User: The target is an HTH araC/xylS-type domain-containing protein from Roseateles, and the sequence may be one domain of it. Proteins of this family typically bind DNA and regulate transcription. The binder is a minibinder of 87 residues.
Target sequence: MEPALHHIDAHLGEPLRLEALAELCGLSVWRFATVFRQRMGLSPYRYVSERRARHAQDLLRQGVPPARAASEAGFYDQSHMNRRLKLLCGLTPSEARQPAPAR
Starting binder sequence: SRRAHNLAVIKQGKKFLKDIKKAVKKGIPLEDVANFTQYAIDYVENDAVDDPDDEEIMAAIEKVLAKLKKALKKLKKKIKKIKKLLQ

Here is the predicted structure of the unmutated complex.
Amino acid sequence: MEPALHHIDAHLGEPLRLEALAELCGLSVWRFATVFRQRMGLSPYRYVSERRARHAQDLLRQGVPPARAASEAGFYDQSHMNRRLKLLCGLTPSEARQPAPAR
Amino acid sequence: SRRAHNLAVIKQGKKFLKDIKKAVKKGIPLEDVANFTQYAIDYVENDAVDDPDDEEIMAAIEKVLAKLKKALKKLKKKIKKIKKLLQ
Repeated sequence: MEPALHHIDAHLGEPLRLEALAELCGLSVWRFATVFRQRMGLSPYRYVSERRARHAQDLLRQGVPPARAASEAGFYDQSHMNRRLKLLCGLTPSEARQPAPAR
Repeated sequence: SRRAHNLAVIKQGKKFLKDIKKAVKKGIPLEDVANFTQYAIDYVENDAVDDPDDEEIMAAIEKVLAKLKKALKKLKKKIKKIKKLLQ
């Protein structure tokens, strides 16, 4: 599983295919989907989507313009990124550019 | 374009449906097929982009997604029934 996790983090800005991840682990796509869920607690695509959303959030906090943050994090465009940030993290792009609230 | 991107998502979703049906016929363990089907649902839901002015494409996305969700529901029912028989 570690080869797949490293590959995901190194290639967040690129299309990620389940077949390629499964091959890195020496598993069929069917077994990979099960083993990944057992180890990580969510499907491979949900994991990738969450990692992309967090990466985009970090870029926005650094002042990267939203359109560029979307491209660099692997989203189709700014609107796609905004929808994913809202669904996964509950944030608008404006909220994502601000530091987290004090504890 | 948004249409071209969503057409690719639809094409991939339809391929997933074919692969899922073939996997069941080949005897791939139903739990493995169900987890793959969940991945397919997540792909279509999350990779499709909004195009509110293209009702045809958005309807086609929803149709593929509905078929995938129906397939998952059937798989989960079958798995649950098998697990009860083994208890």
Where does the starting design sit on the target, and how far can the answers be trusted?

Advisor: Every structure and every outcome here is computed; nothing has been measured at the bench, so whether any of these designs binds is unknown. In the model, the binder uses its first two helices and the loops beside them. The target offers a greasy, aromatic patch (L18, V29, W30, P44, Y45) ringed by arginines (R31, R37, R46, R83, R84), with Y76, D77 and H80 at one edge. Binder helix 2 does most of the work: F36 and Y39 cover the greasy patch, while D32 and D42 face R31 and R46. Helix 1 adds R2 and H5 against Y76, and D19 and A23 against W30.

User: Take the starting design as the parent. What happens with the replacements R2Q, near the start of helix 1, and A48L, in the loop after helix 2?

Advisor: This variant underperforms the parent in silico, so neither replacement is kept. In the parent, R2 lies on the target's Y76, bonds to it through its backbone and forms a salt bridge with D77. Q2 hardly reaches either residue. L48 does gain packing and a backbone hydrogen bond at the target's R83, where A48 has only slight contact. The lost hold on Y76 probably outweighs that gain, though the two changes are not separated.

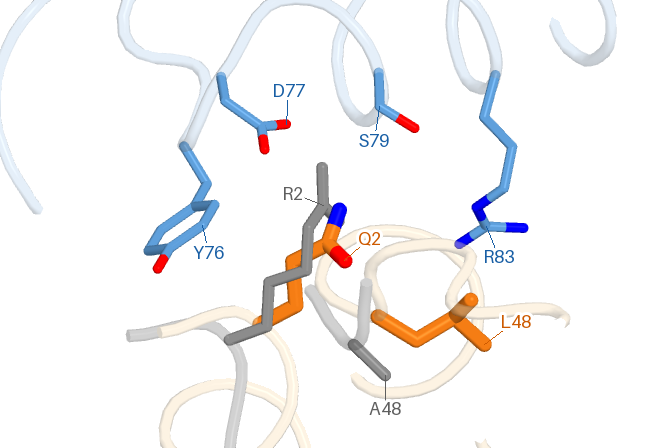
R2Q and A48L are shown with the target's Y76, D77, S79 and R83; the old side chains are gray, the new ones orange and the target's residues blue. Each close-up shows one of several predicted models, with close polar atoms joined by dashes; a bond that most other predictions lack is treated as absent in the text.

User: And Y39R with D42N, both on helix 2?

Advisor: The calculation strongly disfavors the pair, and the parent stands. Y39 normally packs against the target's L18, P44 and Y45, while D42 hydrogen-bonds to S43 and pairs with the positive charge of R46. The variant's complex is not modelled with confidence, so its new contacts can't be read. A likely reason is that R39 puts a charge where an aromatic ring was covering a greasy surface. D42N also removes a negative charge facing R46, so the blame may be shared.

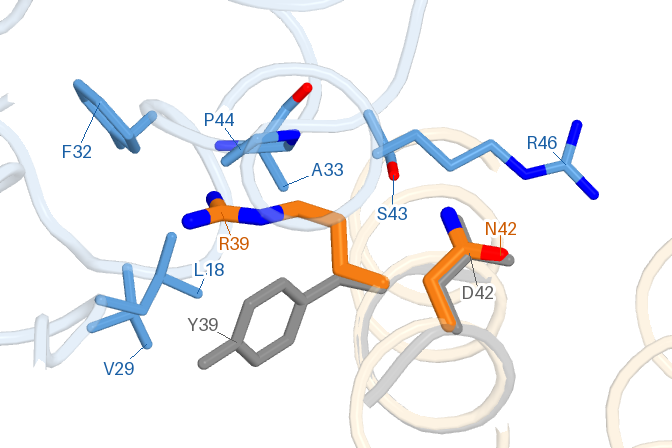
Y39R and D42N, laid onto the earlier design's pose, appear beside the target's L18, V29, F32, A33, S43, P44 and R46.

User: What about D42P together with E45D, one helical turn further along?

Advisor: It underperforms by a wide margin, and the parent is unchanged. D42 holds S43 and R46 on the target; E45 only grazes R83. Again the model gives no trustworthy placement to compare. Proline is a poor fit inside a helix, so D42P may well disturb helix 2 itself, beyond removing the acid that faces R46. E45D is a milder change that keeps the charge, but it isn't tested alone.

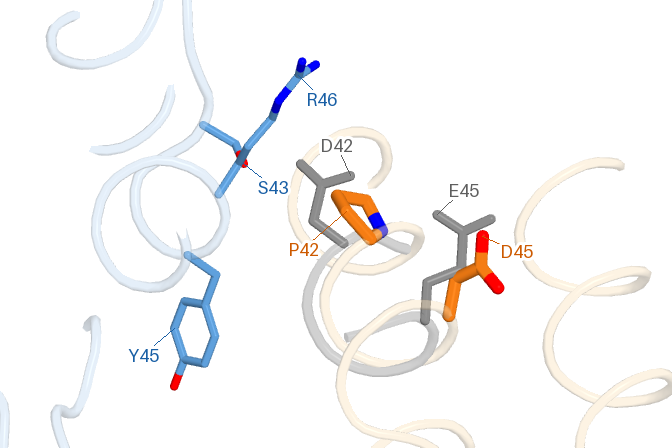
D42P and E45D are drawn with the target's S43, Y45 and R46.

User: Next, S1T in the leading loop and Y39W on helix 2?

Advisor: This one is expected to hurt, and the parent keeps S1 and Y39. T1 retains the backbone hydrogen bond to the target's Y76 that S1 makes. W39 still covers L18, P44 and Y45, as Y39 does, but D42 no longer packs on R46. Tryptophan is larger than tyrosine, so it may fit this pocket less comfortably and shift its neighbor; that remains an inference.

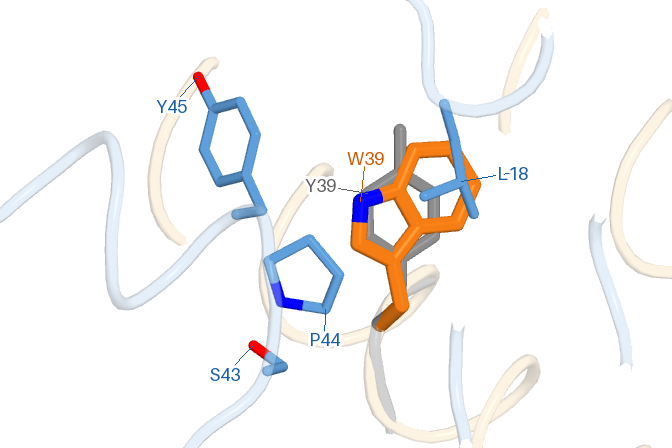
Y39W is seen against the target's L18, S43, P44 and Y45.

User: S1V with A23I, the second of these on helix 1?

Advisor: The pair is heavily disfavored by the calculation and goes no further. In the parent, S1 bonds to the target's Y76 through its backbone, and the small A23 rests against W30. The variant has no confidently modelled interface, so neither contact can be followed. One plausible cause is bulk: isoleucine needs much more room than alanine beside W30. S1V could contribute as well.

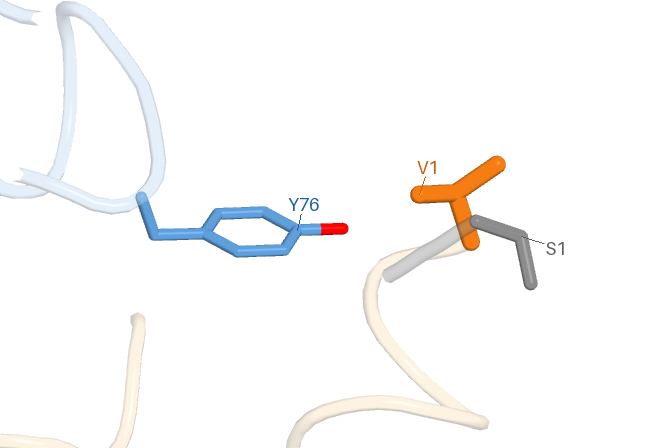
S1V is shown next to the target's Y76.

User: How does H5V on helix 1 fare, combined with A48L?

Advisor: It underperforms the parent in silico, and both replacements are dropped. V5 still touches the target's Y76, but it offers a smaller, non-aromatic surface than H5, which may be part of the cost. L48 again gains packing and a backbone hydrogen bond at R83. Elsewhere, Y39 picks up contact with L16 while D42 loses its salt bridge with R46. A48L has now appeared in two variants, each time with another change, so its own effect stays open.

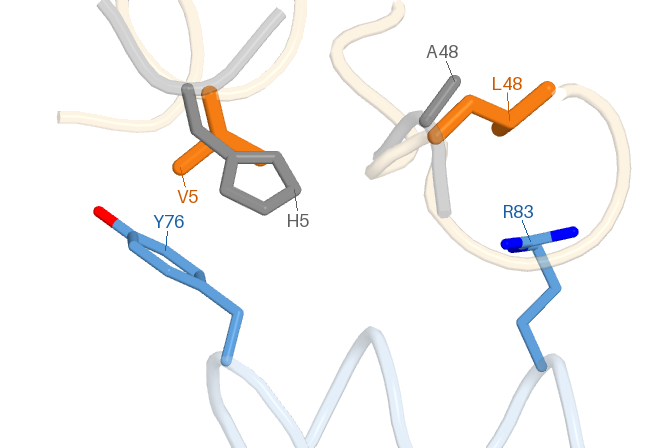
H5V and A48L are pictured with the target's Y76 and R83.

User: Then E31Q and N35D, both on the first half of helix 2?

Advisor: This variant outperforms the parent, so Q31 and D35 are carried forward in the new parent. N35 packs on the target's A33 and T34 and hydrogen-bonds to T34. D35 keeps all of that and adds packing and a salt bridge with R37. Opposite charges attract, so this new pairing is a reasonable explanation. Q31, like E31, makes only slight contact, now with R37 as well as T34. Further along, D47 gains packing on Y45 and D50 a salt bridge with R83, while D42 loses its salt bridge with R46. E31Q may have helped too; the pair is not split.

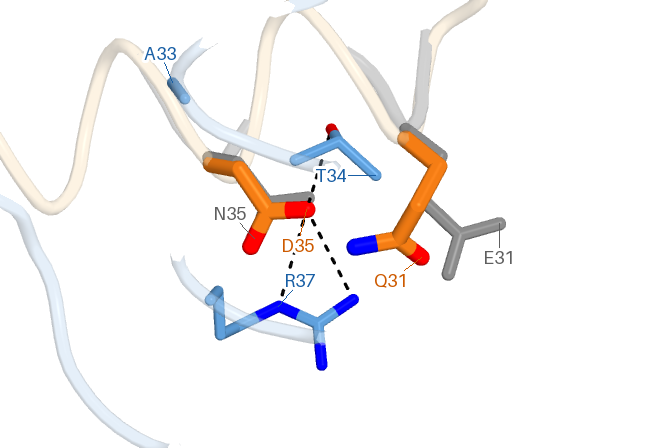
E31Q and N35D appear with the target's A33, T34 and R37.

User: With Q31 and D35 in the parent, what do A23L and V49I do?

Advisor: They are expected to hurt badly, and the parent keeps A23 and V49. A23 packs on the target's W30 from helix 1; V49, in the loop after helix 2, packs on Y76 and H80. The model can't place this variant reliably, so the new contacts are unknown. As with A23I, a larger side chain facing W30 may not fit. V49I adds bulk at the other edge, so the cause is not isolated.

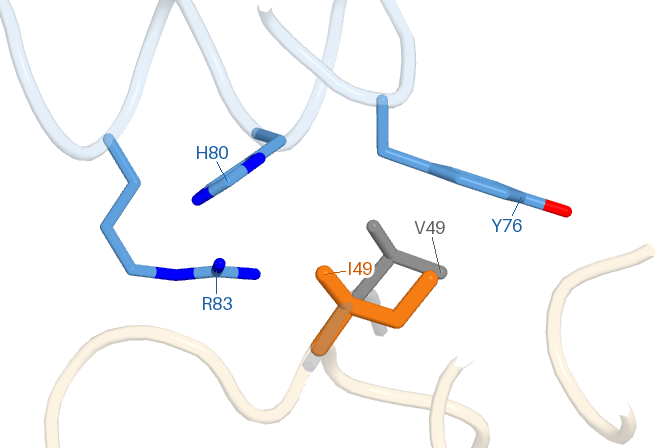
V49I is drawn with the target's Y76, H80 and R83.

User: What if R2K is paired with Y43L?

Advisor: The calculation sees essentially no difference, and the parent stays as it is. K2 keeps its packing and backbone hydrogen bond at the target's Y76 but loses R2's salt bridge with D77. L43 still packs on Y45, as Y43 does from helix 2, and D50 loses its salt bridge with R83. Since K2 and L43 both hold on to the main contact at their positions, a level result is unsurprising, although two opposing effects could also cancel.

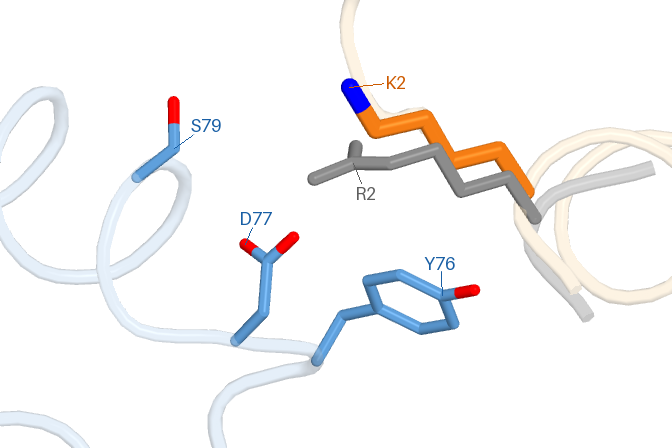
R2K is set beside the target's Y76, D77 and S79.

User: Now D32N near the start of helix 2, with D42F?

Advisor: It underperforms the parent, so both aspartates remain. N32 keeps its packing on the target's W30 and its hydrogen bond to T34, but loses the packing and salt bridge with R31. F42 packs on S43, Y45 and R46 without D42's hydrogen bond to S43. Contacts also fall away elsewhere: Y39 to P44, D47 to Y45 and D50 to R83. Removing two negative charges from an arginine-rich surface is the likeliest reason.

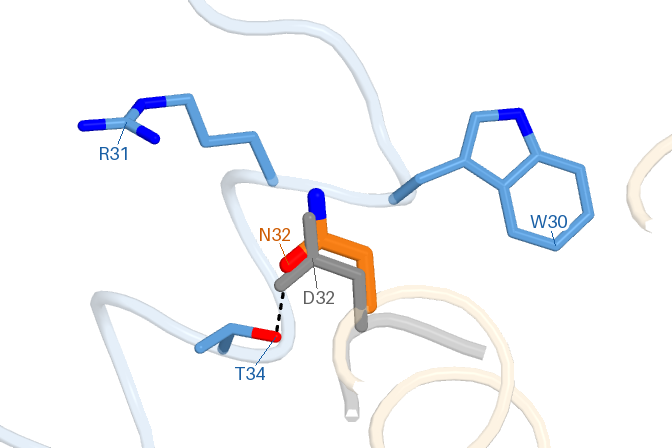
D32N is shown with the target's W30, R31 and T34.

User: D19S and I20L, side by side on helix 1?

Advisor: The pair is disfavored by the calculation, and the parent is kept. S19 still packs on the target's W30, as D19 does, and L20 makes the same slight contact with W30 as I20. The listed contacts therefore don't explain the loss.

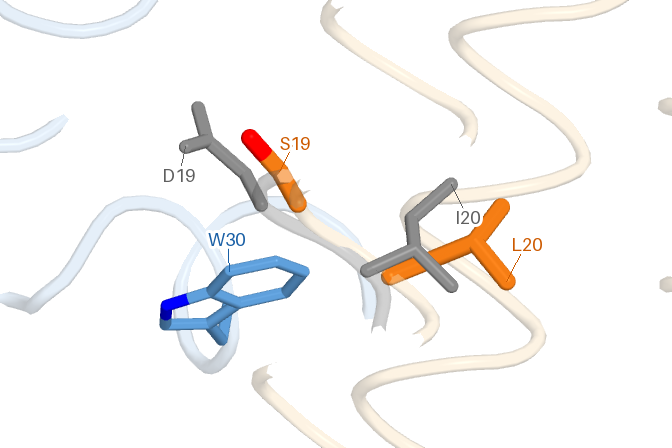
D19S and I20L are viewed against the target's W30.

User: D32S combined with D50A, in the loop after helix 2?

Advisor: This variant is expected to hurt, and it is not adopted. S32 keeps W30 and the hydrogen bond to T34 on the target, but gives up R31, just as N32 does. A50 hardly touches R83, where D50 packs and forms a salt bridge. Each replacement removes a negative charge facing an arginine, which probably explains the drop, though not how it divides between them.

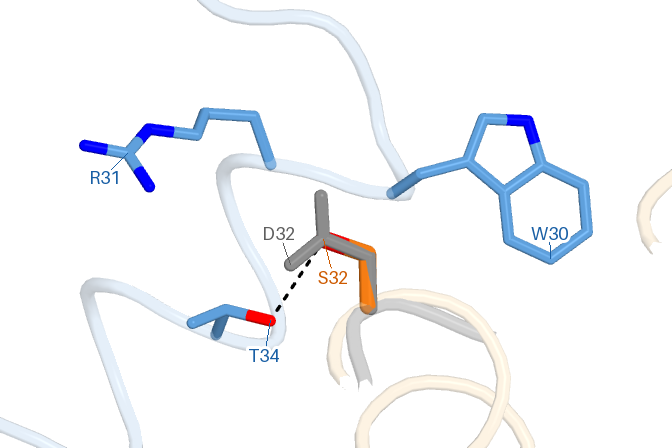
D32S sits near the target's W30, R31 and T34.

User: Y43W and E45Y, both on helix 2?

Advisor: In silico the variant underperforms the parent, which is left alone. W43 still packs on the target's Y45. The binder's new tyrosine at position 45 keeps the backbone hydrogen bond to R83 that E45 makes, and adds packing on L87. The one listed loss is D47's packing on the target's Y45. That is thin evidence, so the contacts leave the result largely unexplained.

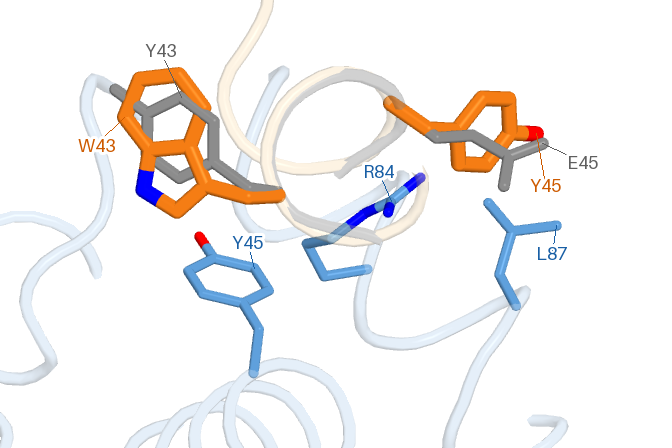
Y43W and E45Y are displayed with the target's Y45, R84 and L87.

User: F36L together with Y39Q, in the middle of helix 2?

Advisor: The pair is disfavored by a wide margin, and the parent holds. F36 packs on the target's L18, V29 and W30; L36 keeps the last two, gains A33 and loses L18. Y39 covers L16, L18, P44 and Y45; Q39 keeps only P44 and Y45, though its side chain gains a hydrogen bond to the backbone of Y45. With both aromatic rings gone, L18 loses both partners. That lost greasy contact is the probable reason, and one polar bond seems not to repay it.

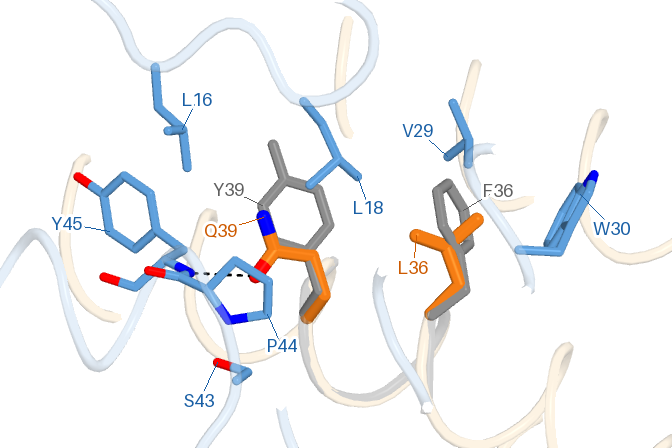
F36L and Y39Q are drawn among the target's L16, L18, V29, W30, S43, P44 and Y45.

User: N46T, near the end of helix 2, with D50K?

Advisor: It is expected to hurt, so N46 and D50 stay. T46 keeps packing on the target's Y45 and R84 and the backbone hydrogen bond to H80, but loses the hydrogen bond to R84. K50 still lies on R83 without the salt bridge. Lysine and arginine are both positive and repel each other, so D50K is a plausible culprit, but the pair doesn't prove it.

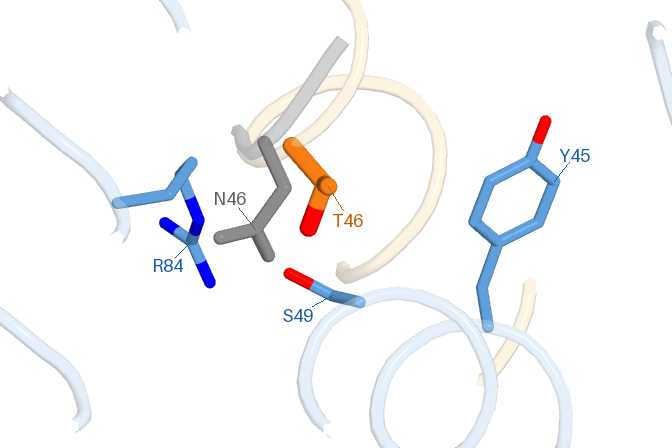
N46T is shown close to the target's Y45, S49 and R84.

User: What about Y39F with Y43E?

Advisor: The calculation strongly disfavors it, and nothing is carried over. Y39 packs on the target's L16, L18, P44 and Y45, and Y43 on Y45. No confident arrangement emerges for the variant, so its contacts can't be compared. E43 puts a charge where a ring met Y45, which is a likely weakness. F39 stays aromatic and loses only the hydroxyl, and its share can't be judged here.

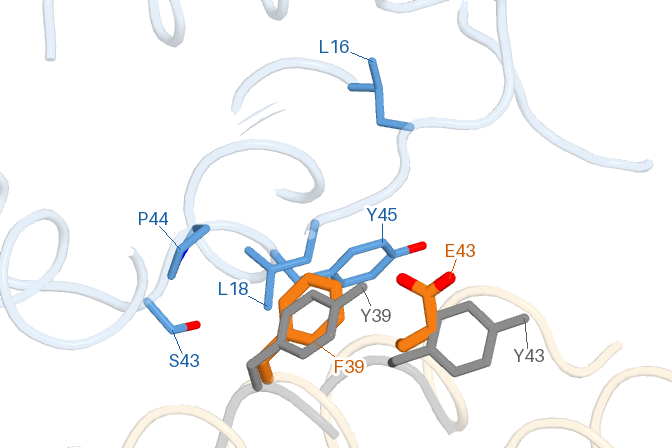
Y39F and Y43E appear with the target's L16, L18, S43, P44 and Y45.

User: And R2K with N46G?

Advisor: This variant outperforms the parent, so K2 and G46 join Q31 and D35 in the new parent. K2 again keeps Y76 on the target while losing the salt bridge with D77. G46 gives up N46's packing on Y45 and R84 and its hydrogen bond to R84, but its backbone now bonds to both Y45 and H80. The neighboring D47 also gains a backbone hydrogen bond to Y45, while D50 loses its salt bridge with R83. Having no side chain, glycine may let the backbone come closer. R2K made no difference alongside Y43L, so N46G looks the likelier contributor, without proof.

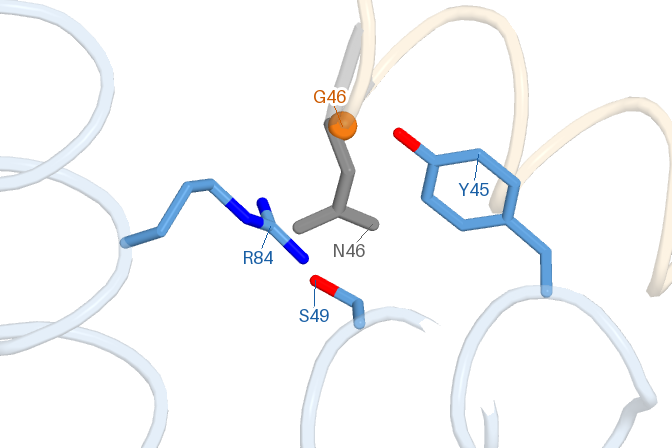
N46G is pictured with the target's Y45, S49 and R84.

User: From that parent, what do A23L and F36V do?

Advisor: They underperform by a wide margin, and the parent keeps A23 and F36. L23 still packs on the target's W30, but D19 loses its contact there. V36 holds V29 and W30 and loses L18. G46 gains a backbone hydrogen bond to R83, which evidently doesn't compensate. Valine is smaller than phenylalanine and has no ring, so weaker cover of the greasy patch is a sensible reading, with A23L possibly adding to the harm.

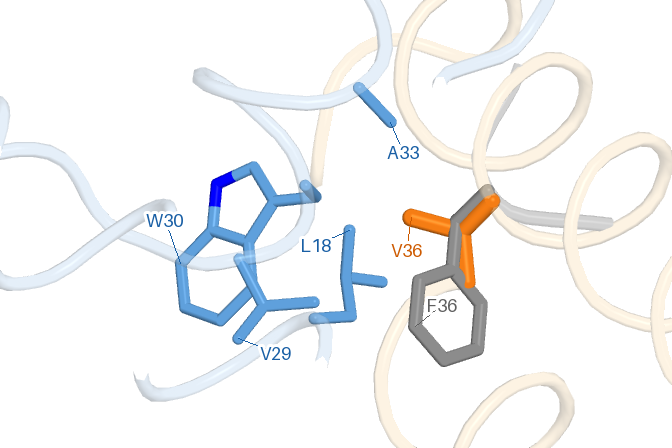
F36V is seen with the target's L18, V29, W30 and A33.

User: Which design stands best overall, and how does it differ from the start?

Advisor: The best is the parent carrying R2K, E31Q, N35D and N46G, and it is predicted to outperform the starting design by a wide margin. Its interface is modelled with confidence.
Best binder sequence: SKRAHNLAVIKQGKKFLKDIKKAVKKGIPLQDVADFTQYAIDYVEGDAVDDPDDEEIMAAIEKVLAKLKKALKKLKKKIKKIKKLLQ

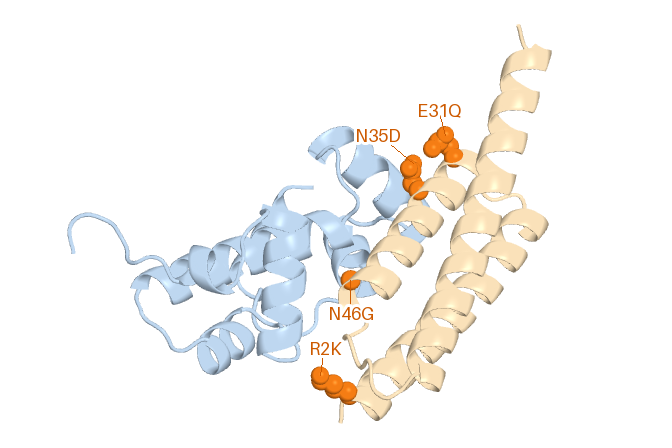
The whole complex is shown with the target in pale blue, the binder in pale orange and the replaced side chains as orange spheres.

User: So what does this target want from a binder?

Advisor: The predictions favor aromatic cover over the greasy patch, with acids around it. At position 36, phenylalanine spans the target's L18, V29 and W30; leucine and valine both sit in strongly disfavored variants. At 39, tyrosine is the best residue tried: arginine, glutamine, phenylalanine and tryptophan all appear in losing pairs, tryptophan in the milder one.

For the arginines, the calculation favors aspartate at 32 facing R31, at 35 facing R37 and at 50 near R83. The salt bridge at 50 is not essential, since the best design lacks it. Aspartate at 42 is also worth keeping for S43 and R46, and proline there looks especially risky.

Around W30, a small residue at 23 is the safer choice, as every isoleucine or leucine variant fares far worse, always with a second change present. D19 is best left alone, for reasons the contacts don't show. At Y76, lysine serves at position 2 as well as arginine seems to, whereas glutamine loses the contact; histidine at 5 is preferred over valine.

Near Y45, position 43 appears to tolerate leucine, but glutamate is a poor prospect. At 46, glycine is favored, probably because the backbone does the bonding there. Above all, the predictions advise against putting a charge in the greasy center, removing acids that face arginines, or adding bulk against W30. Because the replacements were always made in pairs, each of these single-position lessons is a strong hint rather than a settled rule.